User: The target is a restriction endonuclease from Paenibacillus, possibly just one domain of it: MKKLTDAQILYADARTLSGTDFERLMELYYIDQGYTVQRVGGSGDHEVDLILKGKEGYKIAVQCKRWKQDVGNDIVLRLKAGKQVHGCYDAWIVTTSNFTKAAKEAADKLNIKLINGLSLDDRLKRWEQG

The starting minibinder is: MSVKVMRAAVRIMSILKKYAGIKDKEELFQAVKDEFSPKEIKKLRKILKNMSEEEIEEFANMFDNELIREVFEEFIDELQKQ

Co-folded model of the target and the binder:
């Protein structure tokens, strides 16, 4: 698919975006939420997609998964490693789908925040309106 | 261009697309205006005040539709009026 402009990304249904364009959507979203955002690897970086910095300088590693299938435990474990490699205090996974039970259990024990597709849809709808 | 400007412009374009069945320019303009409260219009004026001609054209051509382009441009011009 041809590269979409930011306007086209903001207009589109998040579930229809390529993985790379979904990462850009989330980048734009977190910028507007007040974070400084660094895009880490673009395509091909499977462990950390974005690094967010708040006003206090704390870094948050974010992985963005535009998937139809549930996100599994293996992804949560890889993000834990990526968080440490990038020196981040927190780690979040954002997906358009859901998480397996094993992923939820691992994330709880590893203190990794999970944002599933329903939560994401609600956040994006609120963002669009306000 | 800031994310807030992009979002506001995209929202206006999305509303224009929603009402694309309206073929009368004045009627379409009014339909878009009616989607916003006076408070929201005041907010849009602040966000879009400094939107450049190049930026306006970028969004106006988003759907390749002449009526949408014309109404978008006129709507932004109205918002930028002091």
């Amino acid at each position: 698919m041809k590269k979409l402009t930011d306007a086209q990304i903001l207009y589109a249904d998040a579930r229809t975006l390529s993985g790379t364009d979904f990462e850009r959507l989330m980048e734009l979203y977190y910028i507007d939420q007040g974070y400084t955002v660094q895009r880490v690897g673009g395509s091909g970086d499977h462990e950390v997609d974005l690094i967010l910095k708040g006003k206090e300088g704390y870094k948050i590693a974010v992985q963005c998964k535009r998937w139809k299938q549930d996100v599994g435990n293996d992804i949560v474990l890889r993000l834990k490693a990526g968080k440490q490699v990038h020196g981040c205090y927190d780690a979040w996974i954002v997906t358009t789908s859901n998480f397996t039970k094993a992923a939820k259990e691992a994330a709880d024990k590893l203190n990794i925040k999970l944002i599933n597709g329903l939560s994401l849809d609600d956040r994006l709808k609120r963002w669009e309106q306000g | 261009m800031s994310v807030k400007v992009m979002r506001a412009a995209v929202r206006i374009m999305s509303i224009l697309k929603k009402y694309a069945g309206i073929k009368d320019k004045e009627e379409l303009f009014q339909a878009v205006k009616d989607e916003f409260s006076p408070k929201e219009i005041k907010k849009l004026r602040k966000i879009l005040k400094n939107m450049s001609e190049e930026e306006i054209e970028e969004f106006a051509n988003m759907f390749d539709n002449e009526l949408i382009r014309e109404v978008f441009e006129e709507f932004i011009d109205e918002l930028q009026k002091q």

How does it sit?

Model: Its first helix carries most of the interface. Binder V3, M6, V10 and S14 lie against a patch formed by target D6, A7, L10, Y11, I31 and D32. Binder K4 and R7 form salt bridges with target D32, and R7 also rests on target W127 and hydrogen-bonds to its backbone. Binder F59, M62 and F63 help cover target A7 and Y11, while binder K43 reaches the backbone of target G130. All structures and outcomes here come from a model's predictions, not from experiments.

User: With this design as the baseline, what do R11L, S14I and K17V do to the binder?

Model: Computed binding goes down sharply. In the baseline, S14 touches target Y11, K17 grazes it, and R11 brushes target E128 and Q129. The mutant has no reliable placement, but this edge of the site may prefer polar side chains.

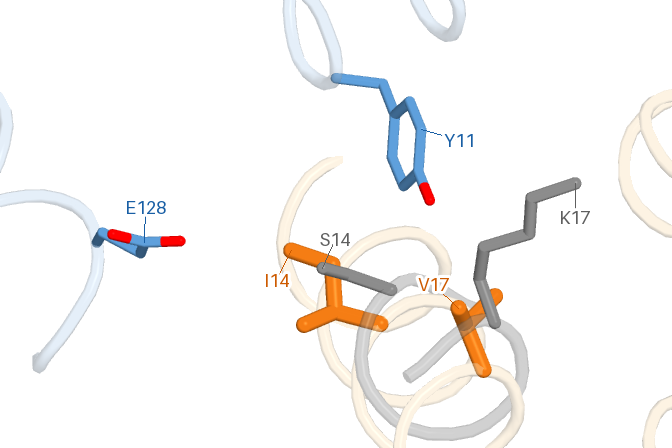
S14I and K17V near target Y11 and E128, with old side chains gray, new ones orange and target residues blue. Only one of the repeated predictions is pictured each time, with dashes for its possible hydrogen bonds; the text counts only contacts that most of the models share.

User: What about R7W, M62N and F63Y?

Model: This mutant is far less likely to bind, by the model, which cannot settle on a pose. Tryptophan cannot reproduce R7's salt bridge to target D32, and asparagine offers target A7 and Y11 less nonpolar surface than M62. Either could matter.

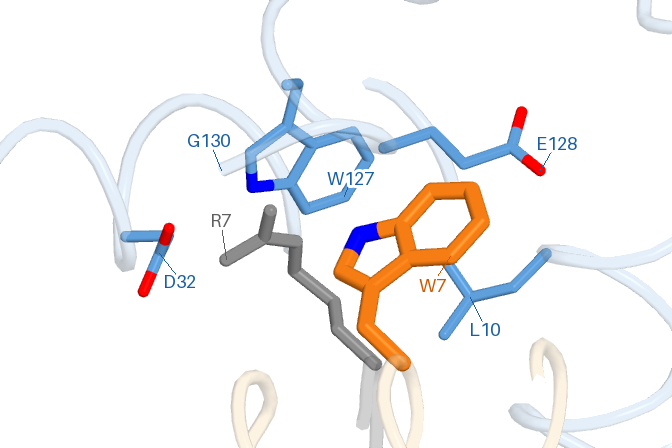
R7W beside target D32 and W127.

User: And K4L with F63Y?

Model: The pair is expected to reduce affinity greatly. K4L removes a charge facing target D32, and F63Y adds a hydroxyl near target Y11. With no dependable structure, their effects cannot be separated.

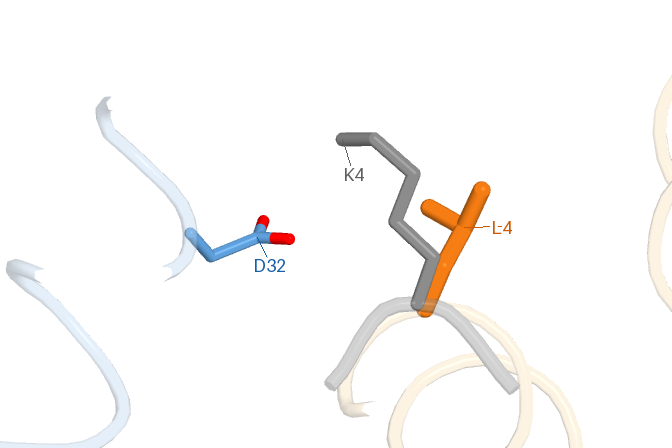
K4L beside target D32.

User: How do M6E, K17R and F63V fare?

Model: Computed binding falls steeply, and the pose is uncertain. M6 lies against target D6 and L10, so a glutamate there plausibly meets both a like charge and a greasy surface. F63V also shrinks a side chain covering target Y11.

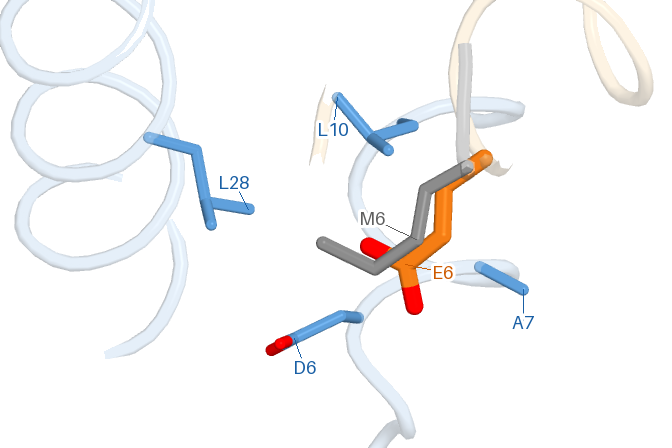
M6E among target D6, A7, L10 and L28.

User: Suppose the changes are S14I, M62Q and F63K.

Model: The model finds binding much less likely and gives no trustworthy arrangement. All the replaced residues touch target Y11. Making binder positions 62 and 63 polar may spoil the nonpolar cover over that ring, though S14I could contribute.

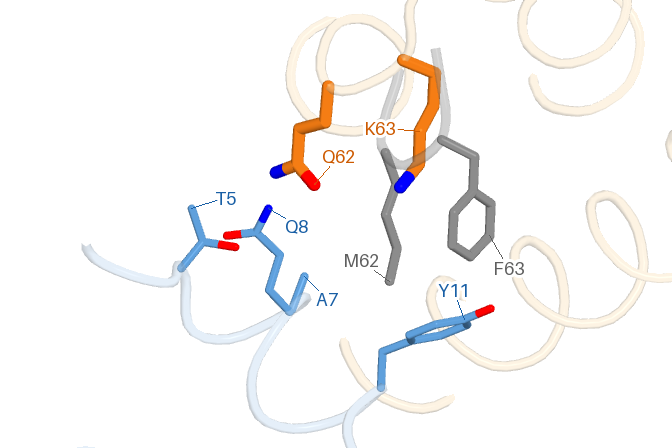
M62Q and F63K near target A7, Q8 and Y11.

User: What happens with S14K and I76V?

Model: Computed binding goes up, and this mutant becomes the baseline. K14 keeps serine's contact with target Y11 and adds a salt bridge to target E128. Lysine suits the spot, since its carbon chain can lie along a ring while its tip reaches an acid. Position 76, in the binder's fifth helix, has no lasting target contact before or after, so S14K is the likelier cause.

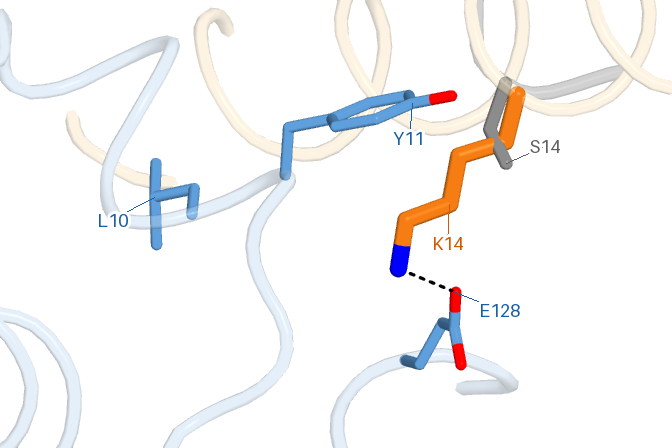
S14K beside target Y11 and E128.

User: What do M6I, E27K and E66P bring?

Model: Predicted binding is essentially unchanged, so the baseline stays. I6 holds methionine's contacts with target D6 and L10 and adds A7, while binder M62 picks up target Q8. The other two positions make no persistent contact. Extra contacts need not mean a better design.

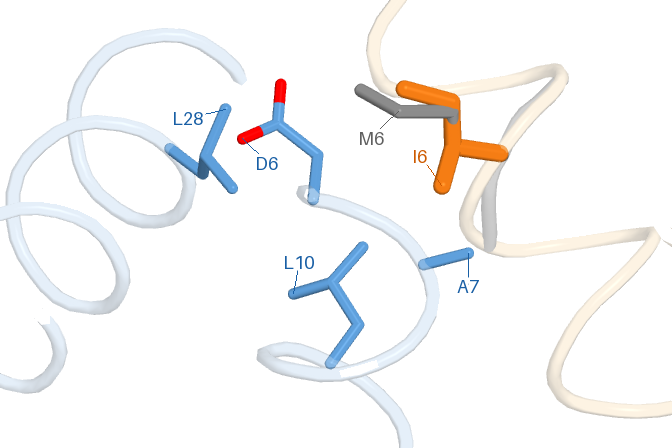
M6I among target D6, A7, L10 and L28.

User: How about V3N, K14Y and M62Q?

Model: They are expected to reduce affinity severely. N3 only skims target I31 and D32, where valine sits snugly. Y14 still touches target Y11 and E128 but cannot form the salt bridge, and binder K4 loses its bridge to target D32. Q62 trades packing on target A7 and Y11 for hydrogen bonds to T5 and Q8, which apparently do not compensate.

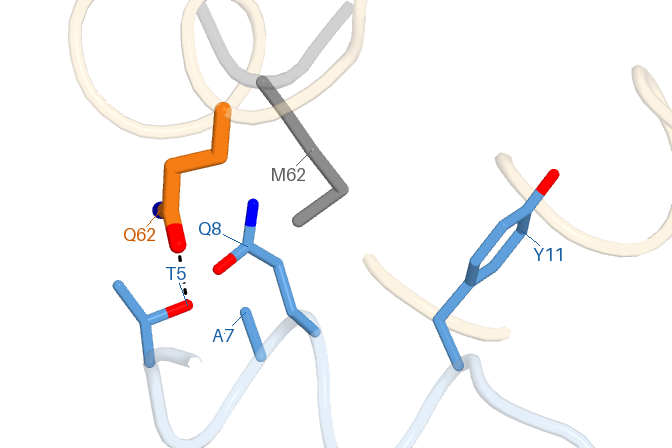
M62Q near target T5, A7, Q8 and Y11.

User: And K4A, M6I and F59H?

Model: Binding is far less likely, by the model. A4 gives up the salt bridge to target D32, H59 has only a glancing contact with target A7, and I6 again gains A7. Since M6I appears in a neutral mutant, suspicion falls on the other two changes.

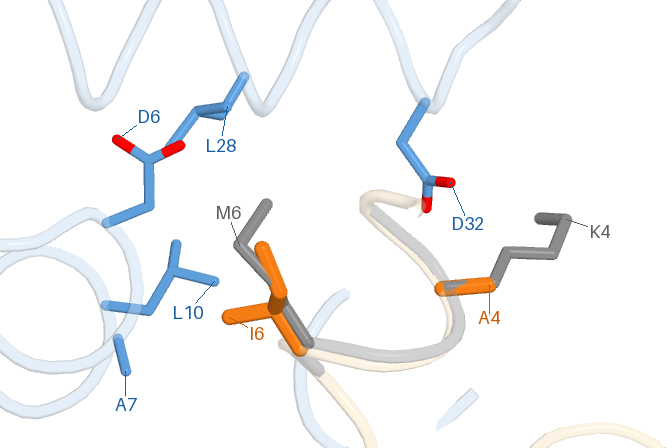
M6I and K4A near target D6, A7, L10 and D32.

User: What if M6I and E27K come with V3L?

Model: This combination is expected to enhance affinity, and all three changes enter the baseline. The longer L3 shifts from target I31 to L28, a good nonpolar partner, while staying against D32. I6 adds target A7, and binder R11 now hydrogen-bonds to the backbone of target Q129. Binder K4's salt bridge disappears, so that bond is not essential here. V3L may drive the gain, but the neutral mutant sharing M6I and E27K also carries E66P, which clouds the comparison.

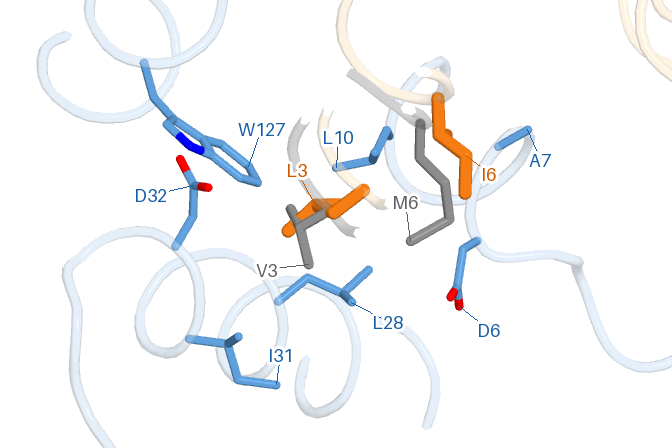
V3L and M6I near target A7, L10, L28 and D32.

User: From there, what do L3M and R7M do?

Model: Computed binding drops a long way. M3 keeps leucine's contacts and adds target W127. M7 touches target L10, W127 and E128, but loses arginine's salt bridge to D32 and hydrogen bond to the W127 backbone. Binder I6, V10 and R11 each lose a contact too, suggesting that R7 helps seat the helix.

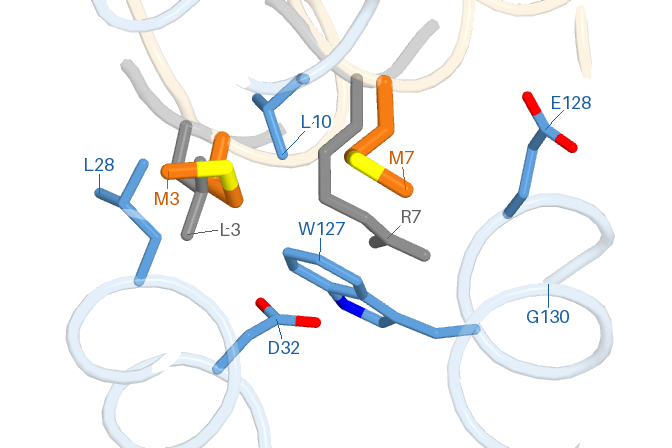
R7M and L3M near target L28, D32 and W127.

User: What about I6A, R7K and F63L?

Model: The mutant is less likely to bind, by the model. A6 is too short to retain target D6 and A7, and binder V10 also loses A7. K7 preserves arginine's polar bonds but no longer packs against target D32. L63, like F63 in this baseline, only brushes target Y11. Looser packing along the first helix is a plausible cause.

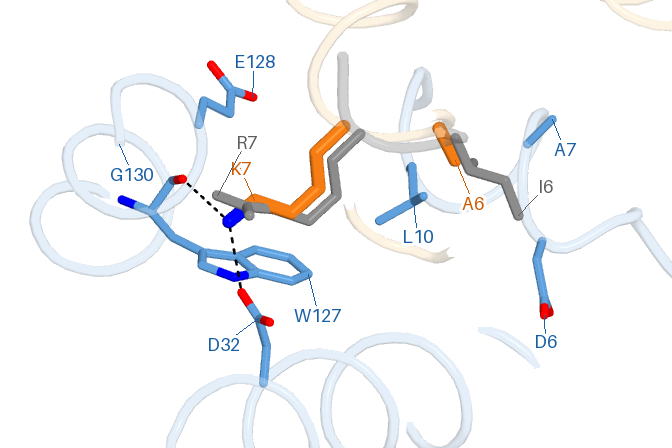
R7K and I6A near target A7, L10, D32 and W127.

User: How do L3I, K14W and E58T turn out?

Model: A large loss of affinity is expected. W14 stays on target Y11 and moves its hydrogen bond from the backbone of target L10 to that of Y11, but gives up the E128 salt bridge. I3 adds target W127, while binder I6 and V10 lose target D6 and A7 respectively. Position 58 makes no regular contact. Both mutants with an aromatic at 14 fare poorly, which points to the charge mattering.

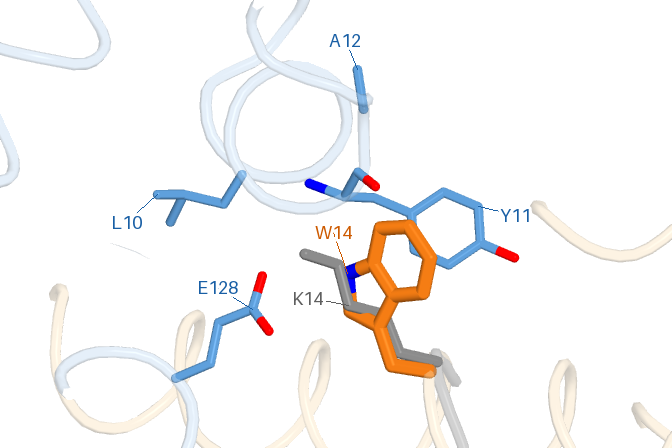
K14W beside target L10, Y11 and E128.

User: And R7K with M62Y?

Model: Computed binding goes down heavily. K7 again keeps the polar bonds while shedding the packing on target D32. Y62 retains only target Q8, losing methionine's hold on A7 and Y11, perhaps because a rigid ring fits poorly there. Either change could contribute.

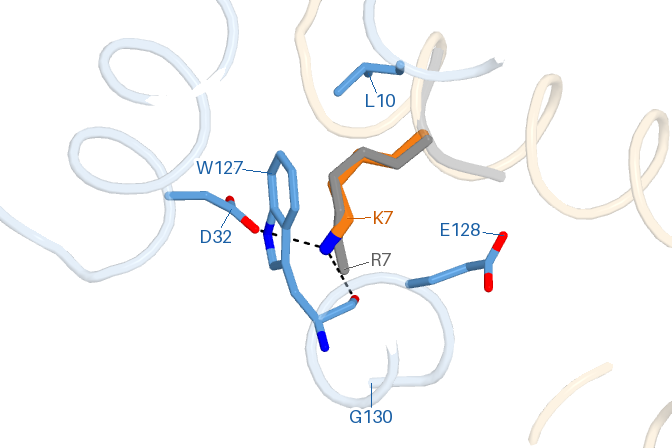
R7K beside target D32 and W127.

User: What of L3F, I6L and K17Y?

Model: The model considers binding much less likely and finds no convincing pose. Phenylalanine may crowd target L28 and D32, and leucine's different branching may fit target D6, A7 and L10 less well. K17 hardly meets target Y11 to begin with. The cause remains open.

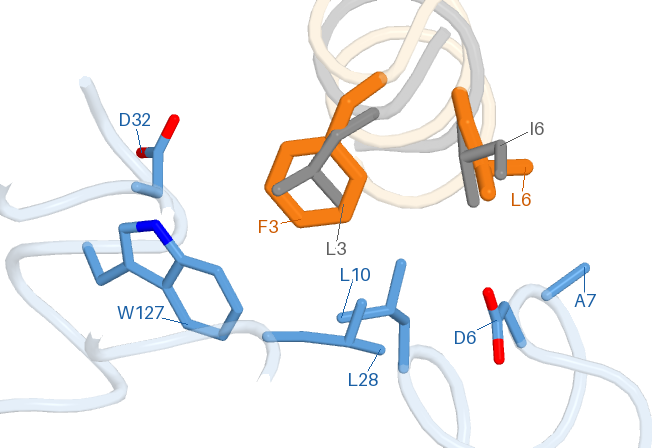
L3F and I6L near target D6, L10, L28 and D32.

User: What do F59H, M62I and F63P give?

Model: Computed binding rises, making this the new baseline. I62 keeps methionine's contacts with target A7, Q8 and Y11. In the adjoining binder loop, P63 sits against target Y11, which phenylalanine only grazes by this stage, and proline may also stiffen the loop. H59 loosens its contact with target A7, yet is tolerated in this setting. No single change can take the credit.

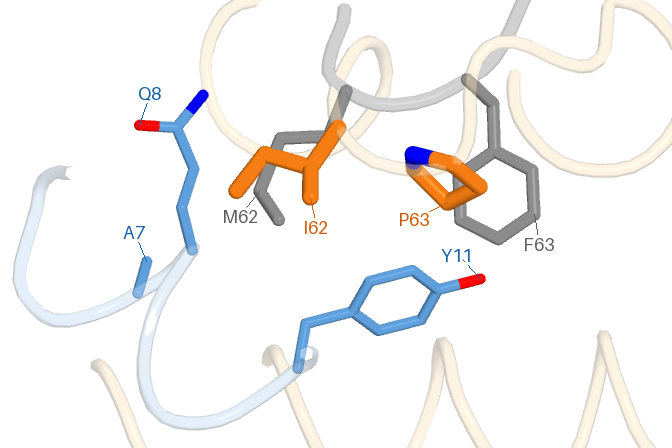
M62I and F63P against target A7, Q8 and Y11.

User: Which design is best overall?

Model: That last mutant, which carries V3L, M6I, S14K, E27K, F59H, M62I, F63P and I76V. It has a confidently modelled interface and is far more likely to bind than the start, by the model: MSLKVIRAAVRIMKILKKYAGIKDKEKLFQAVKDEFSPKEIKKLRKILKNMSEEEIEEHANIPDNELIREVFEEFVDELQKQ

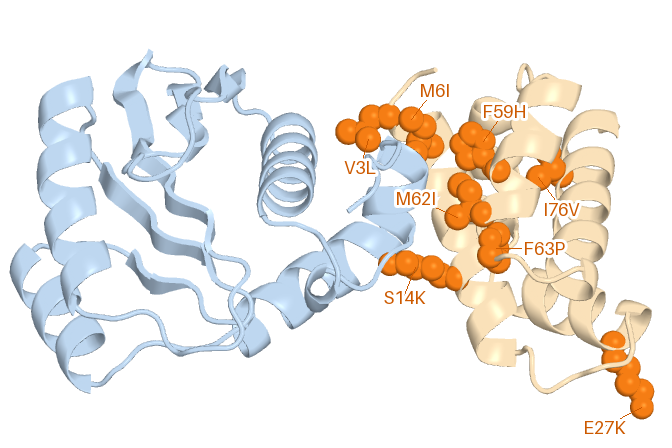
The final complex, with the target pale blue, the binder pale orange and side chains that differ from the start as orange spheres.

User: So what does this target want from a binder?

Model: The predictions favor a helix with aliphatic side chains backed by well-placed positive charges. Binder L3 meets target L28, and I6 and V10 cover target D6, A7, L10 and Y11. Binder R7 links target D32 to W127, K14 pairs with target E128, and R11 reaches the backbone of target Q129. Compact nonpolar residues, I62 and P63, join binder M13 around target Y11.

The predictions disfavor replacing R7, even with lysine, putting aromatics at binder positions 3, 14 or 62, making 3 or 62 polar, and placing an acid or alanine at 6. These changes all come in combinations, so each warning is an inference.